A lone tryptophan, flanked by glutamates and a cluster of histidines, marks the binding site on this target, an EfeO-type cupredoxin-like domain-containing protein from Actinophytocola sp. The binder is an antibody Fv. Every structure and binding outcome here comes from prediction rather than experiment.

Target sequence: MAGCGAESTNTPGTTSDASSSPTGETDAASAAAVSFTVEGGERVSGPEQIDVAVGETVAIEVTSDTADEVHVHGYNKTVALPPGEPATLEFDAAIAGVWEIELHDSGALLTELRVTP

Starting design: VH: DVQLQESGPSLVKPSQTLSLTCSVTGDSITSARWSWIRKFPGNRLEYMGYVENDGSAYYNPSLKSRISITRDTSKNQYYLDLNSVTTEDTATYYCANYSLSYWGQGTLVTVSA VL: DIVLTQSPATLSVTPGNSVSLSCRASQSVFEELHWYQQKSHESPRLLIKFASTLLSGIPSRFSGSGSGTDFTLSINSVETEDFGMYFCQQYLILPWTFGGGTKLEIK

Structure prediction before any mutation:
Amino acid sequence: MAGCGAESTNTPGTTSDASSSPTGETDAASAAAVSFTVEGGERVSGPEQIDVAVGETVAIEVTSDTADEVHVHGYNKTVALPPGEPATLEFDAAIAGVWEIELHDSGALLTELRVTP
Amino acid sequence: DVQLQESGPSLVKPSQTLSLTCSVTGDSITSARWSWIRKFPGNRLEYMGYVENDGSAYYNPSLKSRISITRDTSKNQYYLDLNSVTTEDTATYYCANYSLSYWGQGTLVTVSA
Amino acid sequence: DIVLTQSPATLSVTPGNSVSLSCRASQSVFEELHWYQQKSHESPRLLIKFASTLLSGIPSRFSGSGSGTDFTLSINSVETEDFGMYFCQQYLILPWTFGGGTKLEIK
């Protein structure tokens, strides 16, 4: 059973949906706050994955030396990255699964968002 | 402005290896993921895979273990090798960035005896 | 693999009229759906990213809509330069897949 090569990206959770649940969940849950630095379109600091539970808030700060754009797959959340200036993106992790967070202009993988039910 | 250009043979015999080069200008390939796509006669497009900076790659399972995508950062080039080709591999081959927003001009490769 | 089904396969239109092209996914792709134009002897050109975001430099007569499994590319007042092939592509689950295309041709 040799290990696998290519990493898996964007795997929607089969047991969770973002259907209109009326829970109004606004738990004062701990936000997953993470920071990244990007140089030459490559992550040089920051985690390779973010693990949260469905309903938690994700807060991401990214500083890039070149212009780029963060894109969260599935969620379609974006933020522009002006060169040298921190940019922040905050959203609720309402969709279970494994989701790519990419640097869309450069094409690099920033991190994986893992949302467990 | 990023530009990509495919190069390589236009004719390959069955059972041989198809080898193509993508030359990238206007950006460094050291920090991104770079793709190969092919278009068959009849307008069917197939994503073949990508390569990352560290040499790791993703391959479409439909190509099984016939495909290899590699890179040479000193030349700012990346490569496609497709082994054991048949006439069914006749297609126009494109290189592109990961998000498929920049494409090369494409190169037709015919597999024929 | 996610299957994308485009319809119609061929759409004949008189310049000046408006058209809509359909793309349906075999499972939800949320809004991770792109549209490409390919004219003869050219490489594909990205028109619309993420279902509805028009790329810079693309004429405003093009628009996209939809989410989940049903998506539409609309061309308001078709111009002669618009004839060619149109493909949808899902950008959610690798391997990315394309629709079979719609050929837009002069009536």

Numbering runs sequentially along each chain, not by an antibody scheme. Binder residues carry the label VH or VL, and unlabelled residues belong to the target.

In the starting model, VH R33 forms a salt bridge with E100, and VH Y98 hydrogen-bonds to the same glutamate. VL E32, VL F50 and VL Y91 gather around H71, H73 and H104, while VL F30 and VL L92 lie against the tryptophan, W99. Each round builds on the current lead, the best design so far.

## Round 1: Four swaps across both chains

Computed scoring of VH R33F/Y50R with VL K49N/Y91A places the variant far below the starting design. No reliable pose emerges, so we can only consider what is removed: the salt bridges from VH R33 to E100 and from framework residue VL K49 to E69, plus the VL Y91 ring against H73, E102 and H104. VH Y50 has no stable contact to lose. The blame cannot be assigned to any one swap.

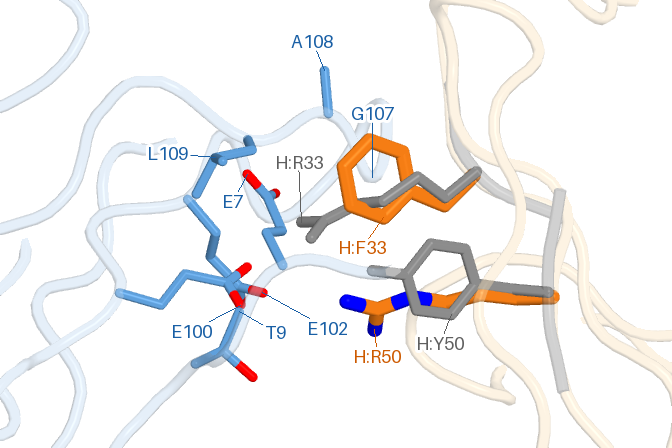
VH R33F/Y50R laid onto the earlier pose near E100, E102 and L109, with old side chains gray, new ones orange and target residues blue. Each close-up shows one of several predicted models, with close polar atoms joined by dashes; the description keeps to bonds found in a majority of the models.

## Round 2: A ring in CDR-L3

The predicted effect of VL I93F is stronger binding. The isoleucine only grazes N10 and P12, whereas phenylalanine settles against P12, plausibly because aromatic faces pair well with proline rings. Elsewhere, VL F30 leaves P12 and VH R33 gains a salt bridge to E102. This becomes the current lead.

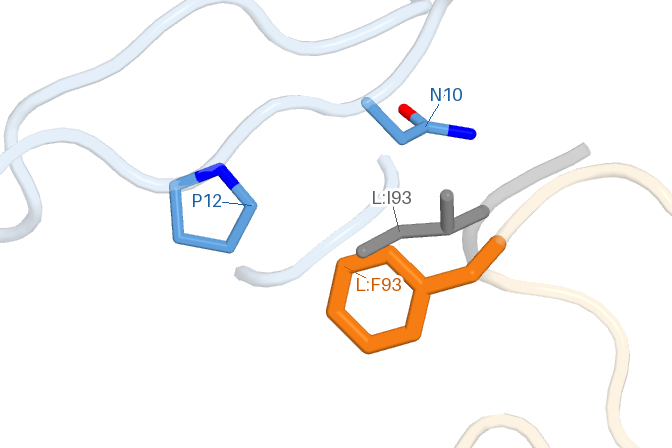
VL I93F beside N10 and P12.

## Round 3: Proline in CDR-L3

With VL L92P in place, predicted binding falls sharply. Leucine rests on N10 and W99, and its backbone hydrogen-bonds to N10. Proline still meets W99, but bonds backbone to backbone with V98 in a different pose. Its rigid backbone may not suit the original loop shape.

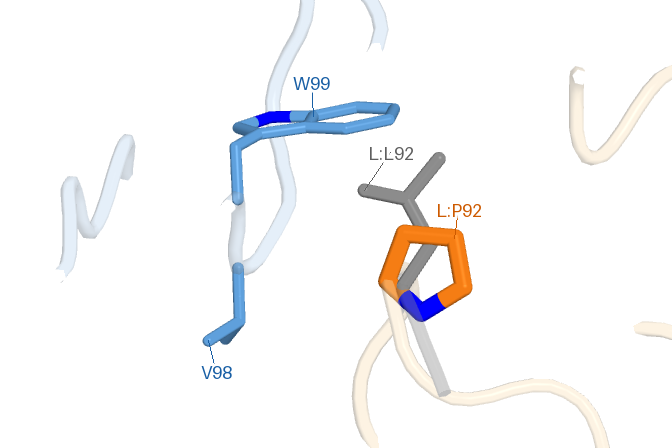
VL L92P near V98 and W99, with the old binder laid onto the new pose.

## Round 4: CDR-H3 and the VL loops

VH S99T with VL E32S/F50S/L92H ranks far below the current lead in the prediction, and the complex cannot be placed with confidence. In the lead, VL E32 hydrogen-bonds to H71, H73 and the G74 backbone, while VL F50 covers H71, N76 and H104. Serines are probably too short for either job. However, the VH S99 bond to the H104 backbone and the VL L92 contacts with N10 and W99 are also at stake.

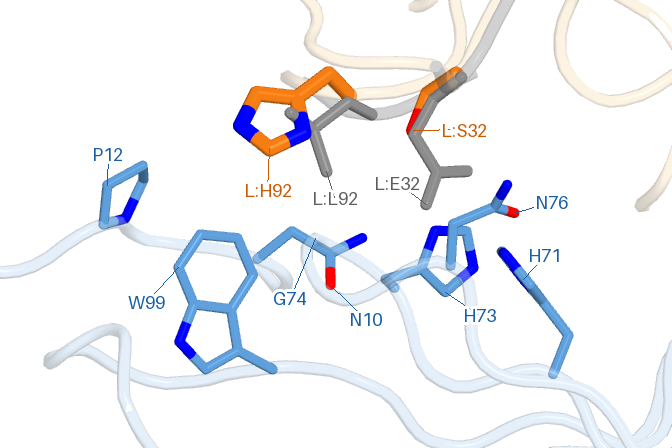
VL E32S/L92H laid onto the earlier pose near N10, H71, H73 and W99.

## Round 5: CDR-H1, CDR-H3 and CDR-L3

The expected effect of VH S31P/R33F/Y102L with VL F93V is much weaker binding, and the pose is uncertain. Phenylalanine cannot replace the charge that VH R33 offers E100 and E102, and valine removes the VL F93 ring from P12. Either could matter, as could disturbing VH S31 against G41 or VH Y102 at the edge of D105.

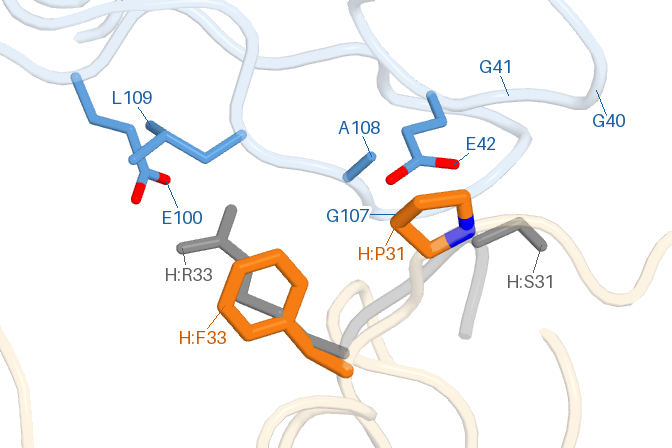
VH S31P/R33F laid onto the earlier pose near G41, E100 and L109.

## Round 6: Threonine in CDR-L2

With VL F50T alone, predicted binding drops steeply, leaving no dependable pose. The phenylalanine spans H71, N76 and H104, a surface that a small, polar threonine probably cannot cover.

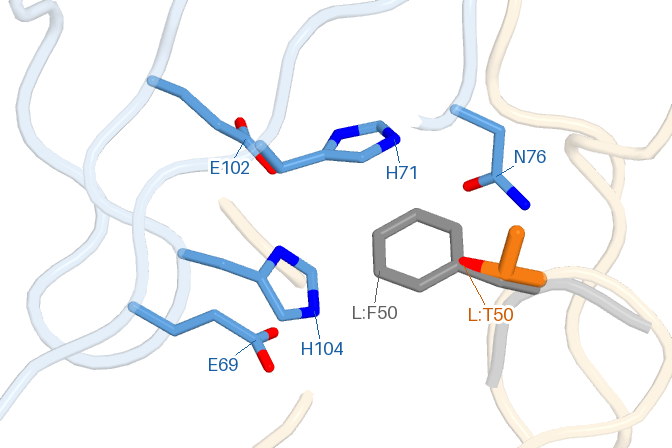
VL F50T laid onto the earlier pose near H71, N76 and H104.

## Round 7: An added methyl in CDR-H1

Computed scoring puts VH S31T about level with the current lead. Serine lies against G41, while threonine hydrogen-bonds to the G40 backbone. One modest contact seems to replace another, and the swap is not kept.

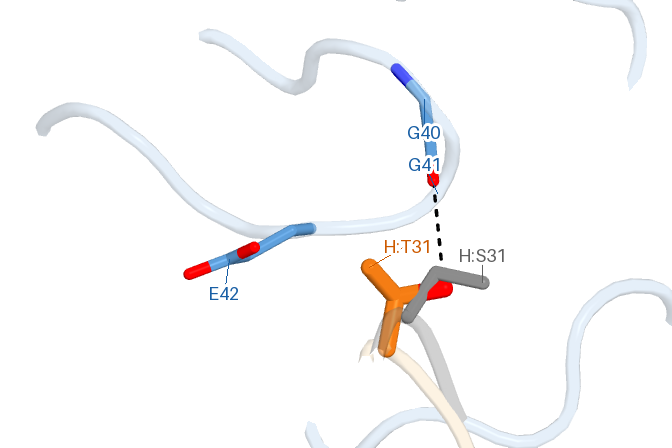
VH S31T beside G40, G41 and E42.

## Round 8: A smaller side chain in CDR-L1

VL F30V is predicted to strengthen binding. Phenylalanine contacts G74, I95 and W99, whereas valine merely brushes G74 and N76, so the explanation may lie with its neighbours. VL E32 now presses against H71 and N76, and VL Y91 against H71, although VL E32 loses its H71 hydrogen bond and VL E31 its packing on N76. Less bulk may let the surrounding residues seat more closely. The swap joins the current lead.

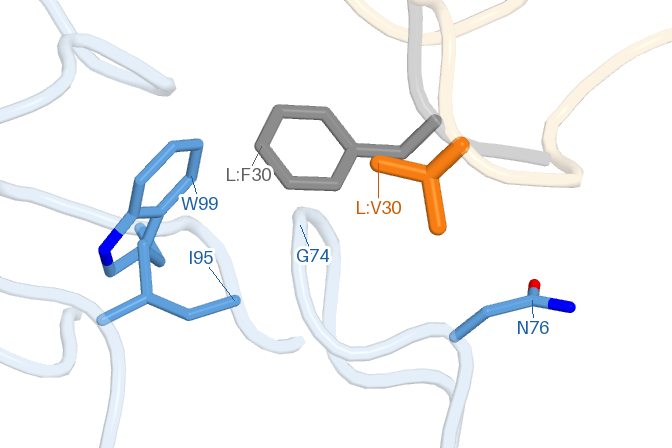
VL F30V with G74, N76, I95 and W99.

## Round 9: CDR-H2 and CDR-L3

With VH Y58H and VL L92T/L94H/W96Y in place, modelled binding rises. VL T92 keeps the backbone bond to N10 but gives up leucine's packing, and VL H94 now rests on N10 from a previously idle position. VH H58 and VL Y96 make only glancing contacts where their predecessors make no steady ones.

Elsewhere, hydrogen bonds return between VH Y98 and E100 and between VL E32 and H71. Losses include the VL E32 bond to H73 and the VL K49 salt bridge to E69. Polar side chains may suit the surroundings of N10, but no swap is tested alone. All four are carried forward.

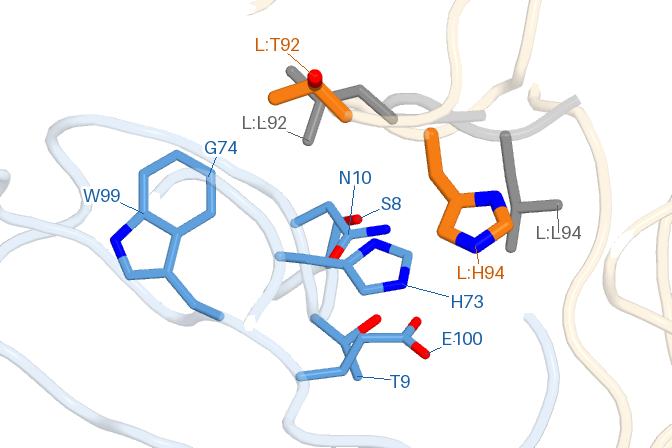
VL L92T/L94H near N10, H73, W99 and E100.

## Round 10: An acid in CDR-L3

The prediction places VL Y91D far below the current lead, with no trustworthy pose. Tyrosine nestles among H71, H73, E102 and H104 and hydrogen-bonds to E102. Aspartate removes the ring and would bring a negative charge near that glutamate, probably repelling it.

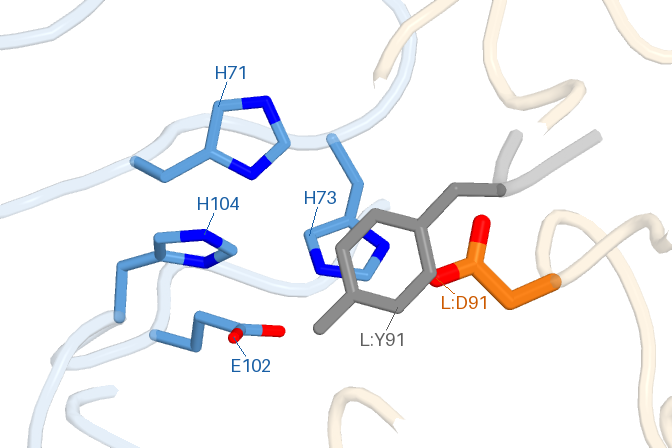
VL Y91D with H71, H73, E102 and H104.

## Round 11: The VH loops and CDR-L2

The expected result of VH A32Q/Y59L/S99K with VL F50I is far weaker binding. The model settles on no convincing arrangement. In the lead, VH A32 meets G107, VH Y59 meets G3 and VH S99 skims H104. Losing the VL F50 ring from H71 and H104 is a reasonable suspect after round 6, though crowding by the longer glutamine or lysine could contribute.

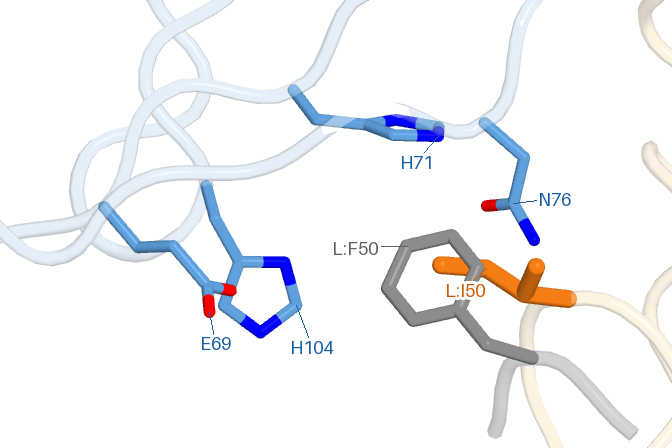
VL F50I with E69, H71, N76 and H104.

## Round 12: Alanine in CDR-H3

With VH Y98A, computed binding falls a long way. Tyrosine both leans on E100 and hydrogen-bonds to it, while alanine touches only G107. VL H94 gives up its N10 packing and bonds to E100, which apparently does not compensate.

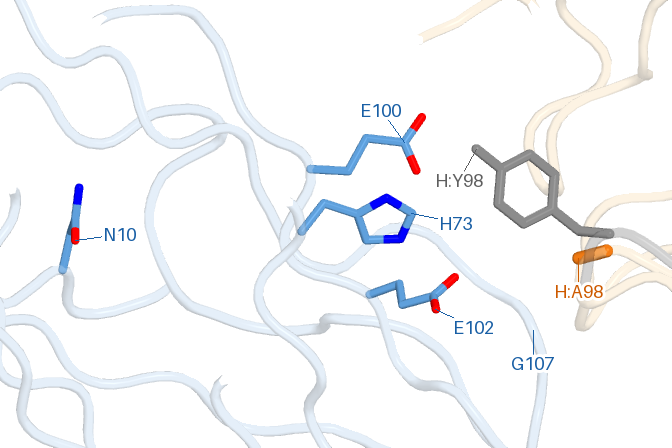
VH Y98A near E100, E102 and G107.

## Round 13: Methionine in CDR-L2

VL F50M is predicted to rank far below the current lead. Methionine loses the ring's hold on H71 and H104 and only skims N76 and T78. VL Y91 also loses contact with E102 and H104. Hydrophobicity alone seems insufficient here, and the flat ring may help position that tyrosine as well.

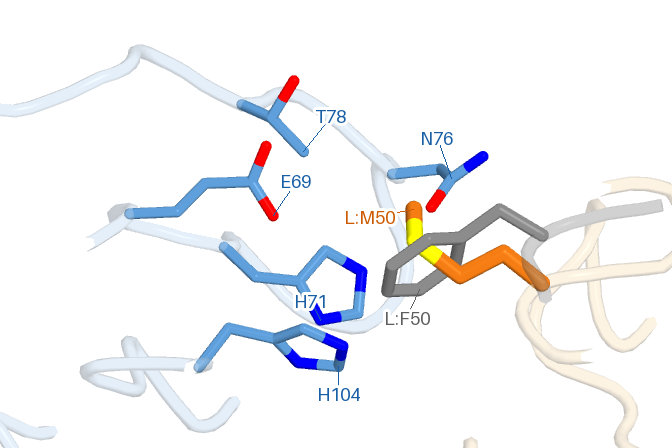
VL F50M with H71, N76, T78 and H104.

## Round 14: Threonine in CDR-H3

VH Y98T is expected to weaken binding greatly. Threonine has a hydroxyl but makes no lasting target contact, presumably because it lacks tyrosine's reach to E100. VL H94 again bonds to that glutamate, while VL T92 loses its bond to N10 and VH S31 leaves E42.

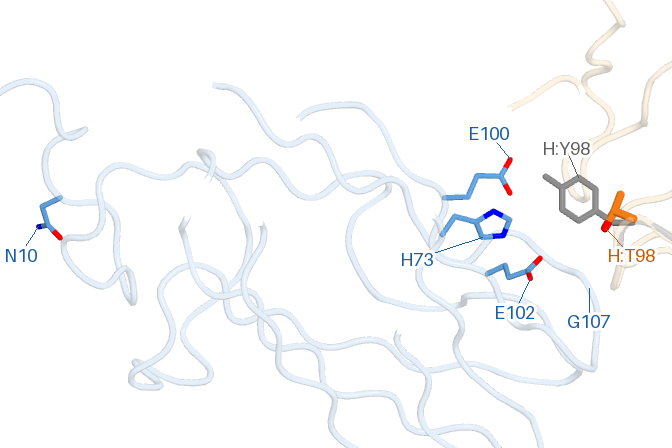
VH Y98T near N10, E100 and G107.

## Round 15: Removing a hydroxyl in CDR-L3

With VL Y91F in place, predicted binding falls heavily. Phenylalanine keeps the H71 contact and the backbone bond to H73, but loses the E102 hydrogen bond and the packing against H73, E102 and H104. The VL T92 bond to N10 goes too. The hydroxyl may be the tether that holds the whole ring in place.

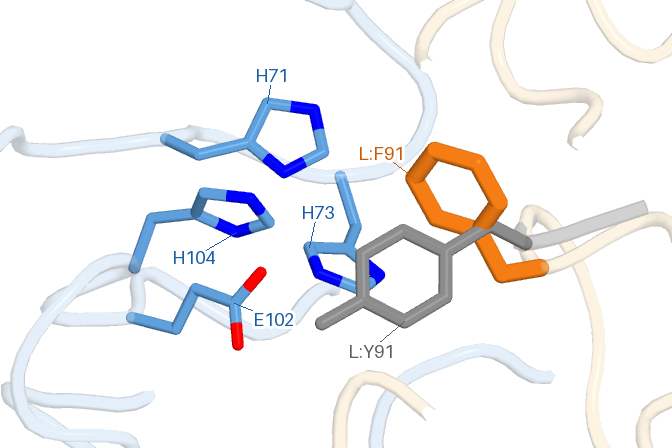
VL Y91F among H71, H73, E102 and H104.

## Round 16: A branched side chain in CDR-L3

Computed scoring leaves VL Y91I far below the current lead. Of tyrosine's contacts, only the backbone bond to H73 survives. VL K49 regains its salt bridge to E69, but VL T92 loses its bond to N10. A branched aliphatic group appears to replace neither ring nor hydroxyl.

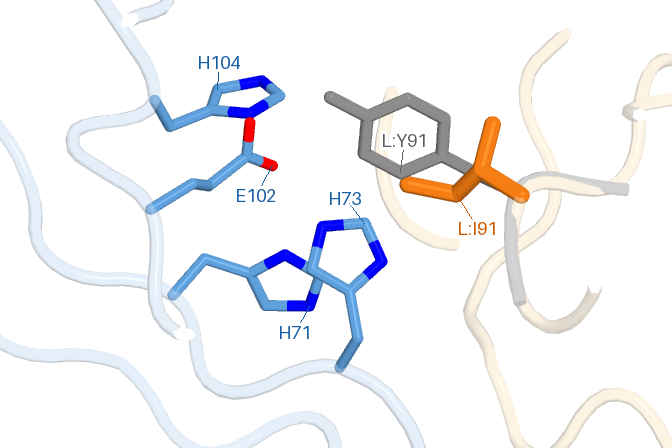
VL Y91I among H71, H73, E102 and H104.

## Round 17: Methionine in CDR-H2

The predicted effect of VH N53M is binding that is neither stronger nor weaker. Methionine lies against A108 and L109, which asparagine hardly reaches. VH S99 gains packing on H104 and VL K49 pairs with E69, while VH S31 leaves E42. The contacts do not explain why these gains bring no benefit, and the swap is not kept.

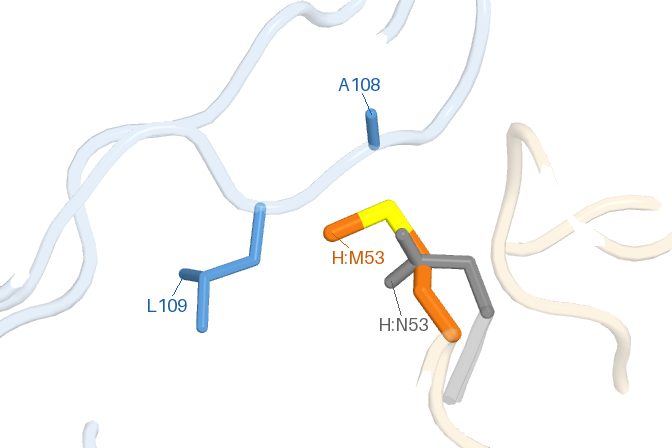
VH N53M beside A108 and L109.

## What this target wants

The best design is the lead from round 9, carrying VH Y58H and VL F30V/L92T/I93F/L94H/W96Y. It is predicted to bind far better than the start, with a confidently modelled interface.

Final design: VH: DVQLQESGPSLVKPSQTLSLTCSVTGDSITSARWSWIRKFPGNRLEYMGYVENDGSAHYNPSLKSRISITRDTSKNQYYLDLNSVTTEDTATYYCANYSLSYWGQGTLVTVSA VL: DIVLTQSPATLSVTPGNSVSLSCRASQSVVEELHWYQQKSHESPRLLIKFASTLLSGIPSRFSGSGSGTDFTLSINSVETEDFGMYFCQQYTFHPYTFGGGTKLEIK

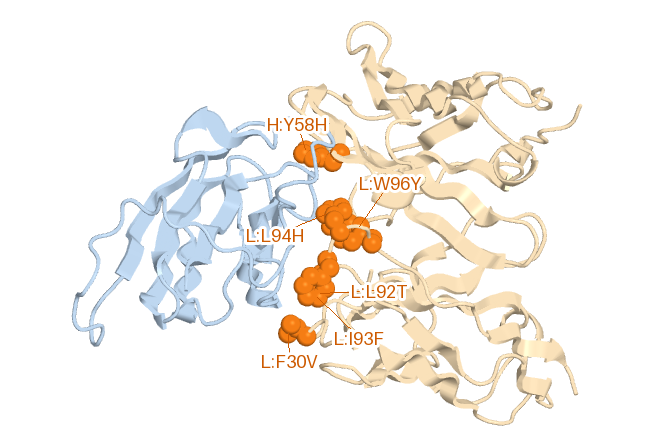
The whole final complex, with the target pale blue, the binder pale orange and side chains that differ from the start as orange spheres.

The predictions favor three aromatic anchors. VL Y91 supplies a ring for the histidine cluster and a hydroxyl for E102, VL F50 lays a flat face on H71 and H104, and VH Y98 reaches E100 with both ring and hydroxyl. Around them, positive VH R33 meets E100 and E102, and acidic VL E32 hydrogen-bonds to H71 and nearby backbone, although neither is swapped alone.

At the edges, the predictions favor a ring at VL 93 against P12 and the smaller valine at VL 30. They also favor the group of swaps that puts VL T92 and VL H94 beside N10. VH 31 and VH 53 tolerate the swaps tried, and the salt bridge to E69 appears dispensable. The changes to avoid are proline at VL 92, an acid or a missing hydroxyl at VL 91, and a non-aromatic side chain at any of the three anchors.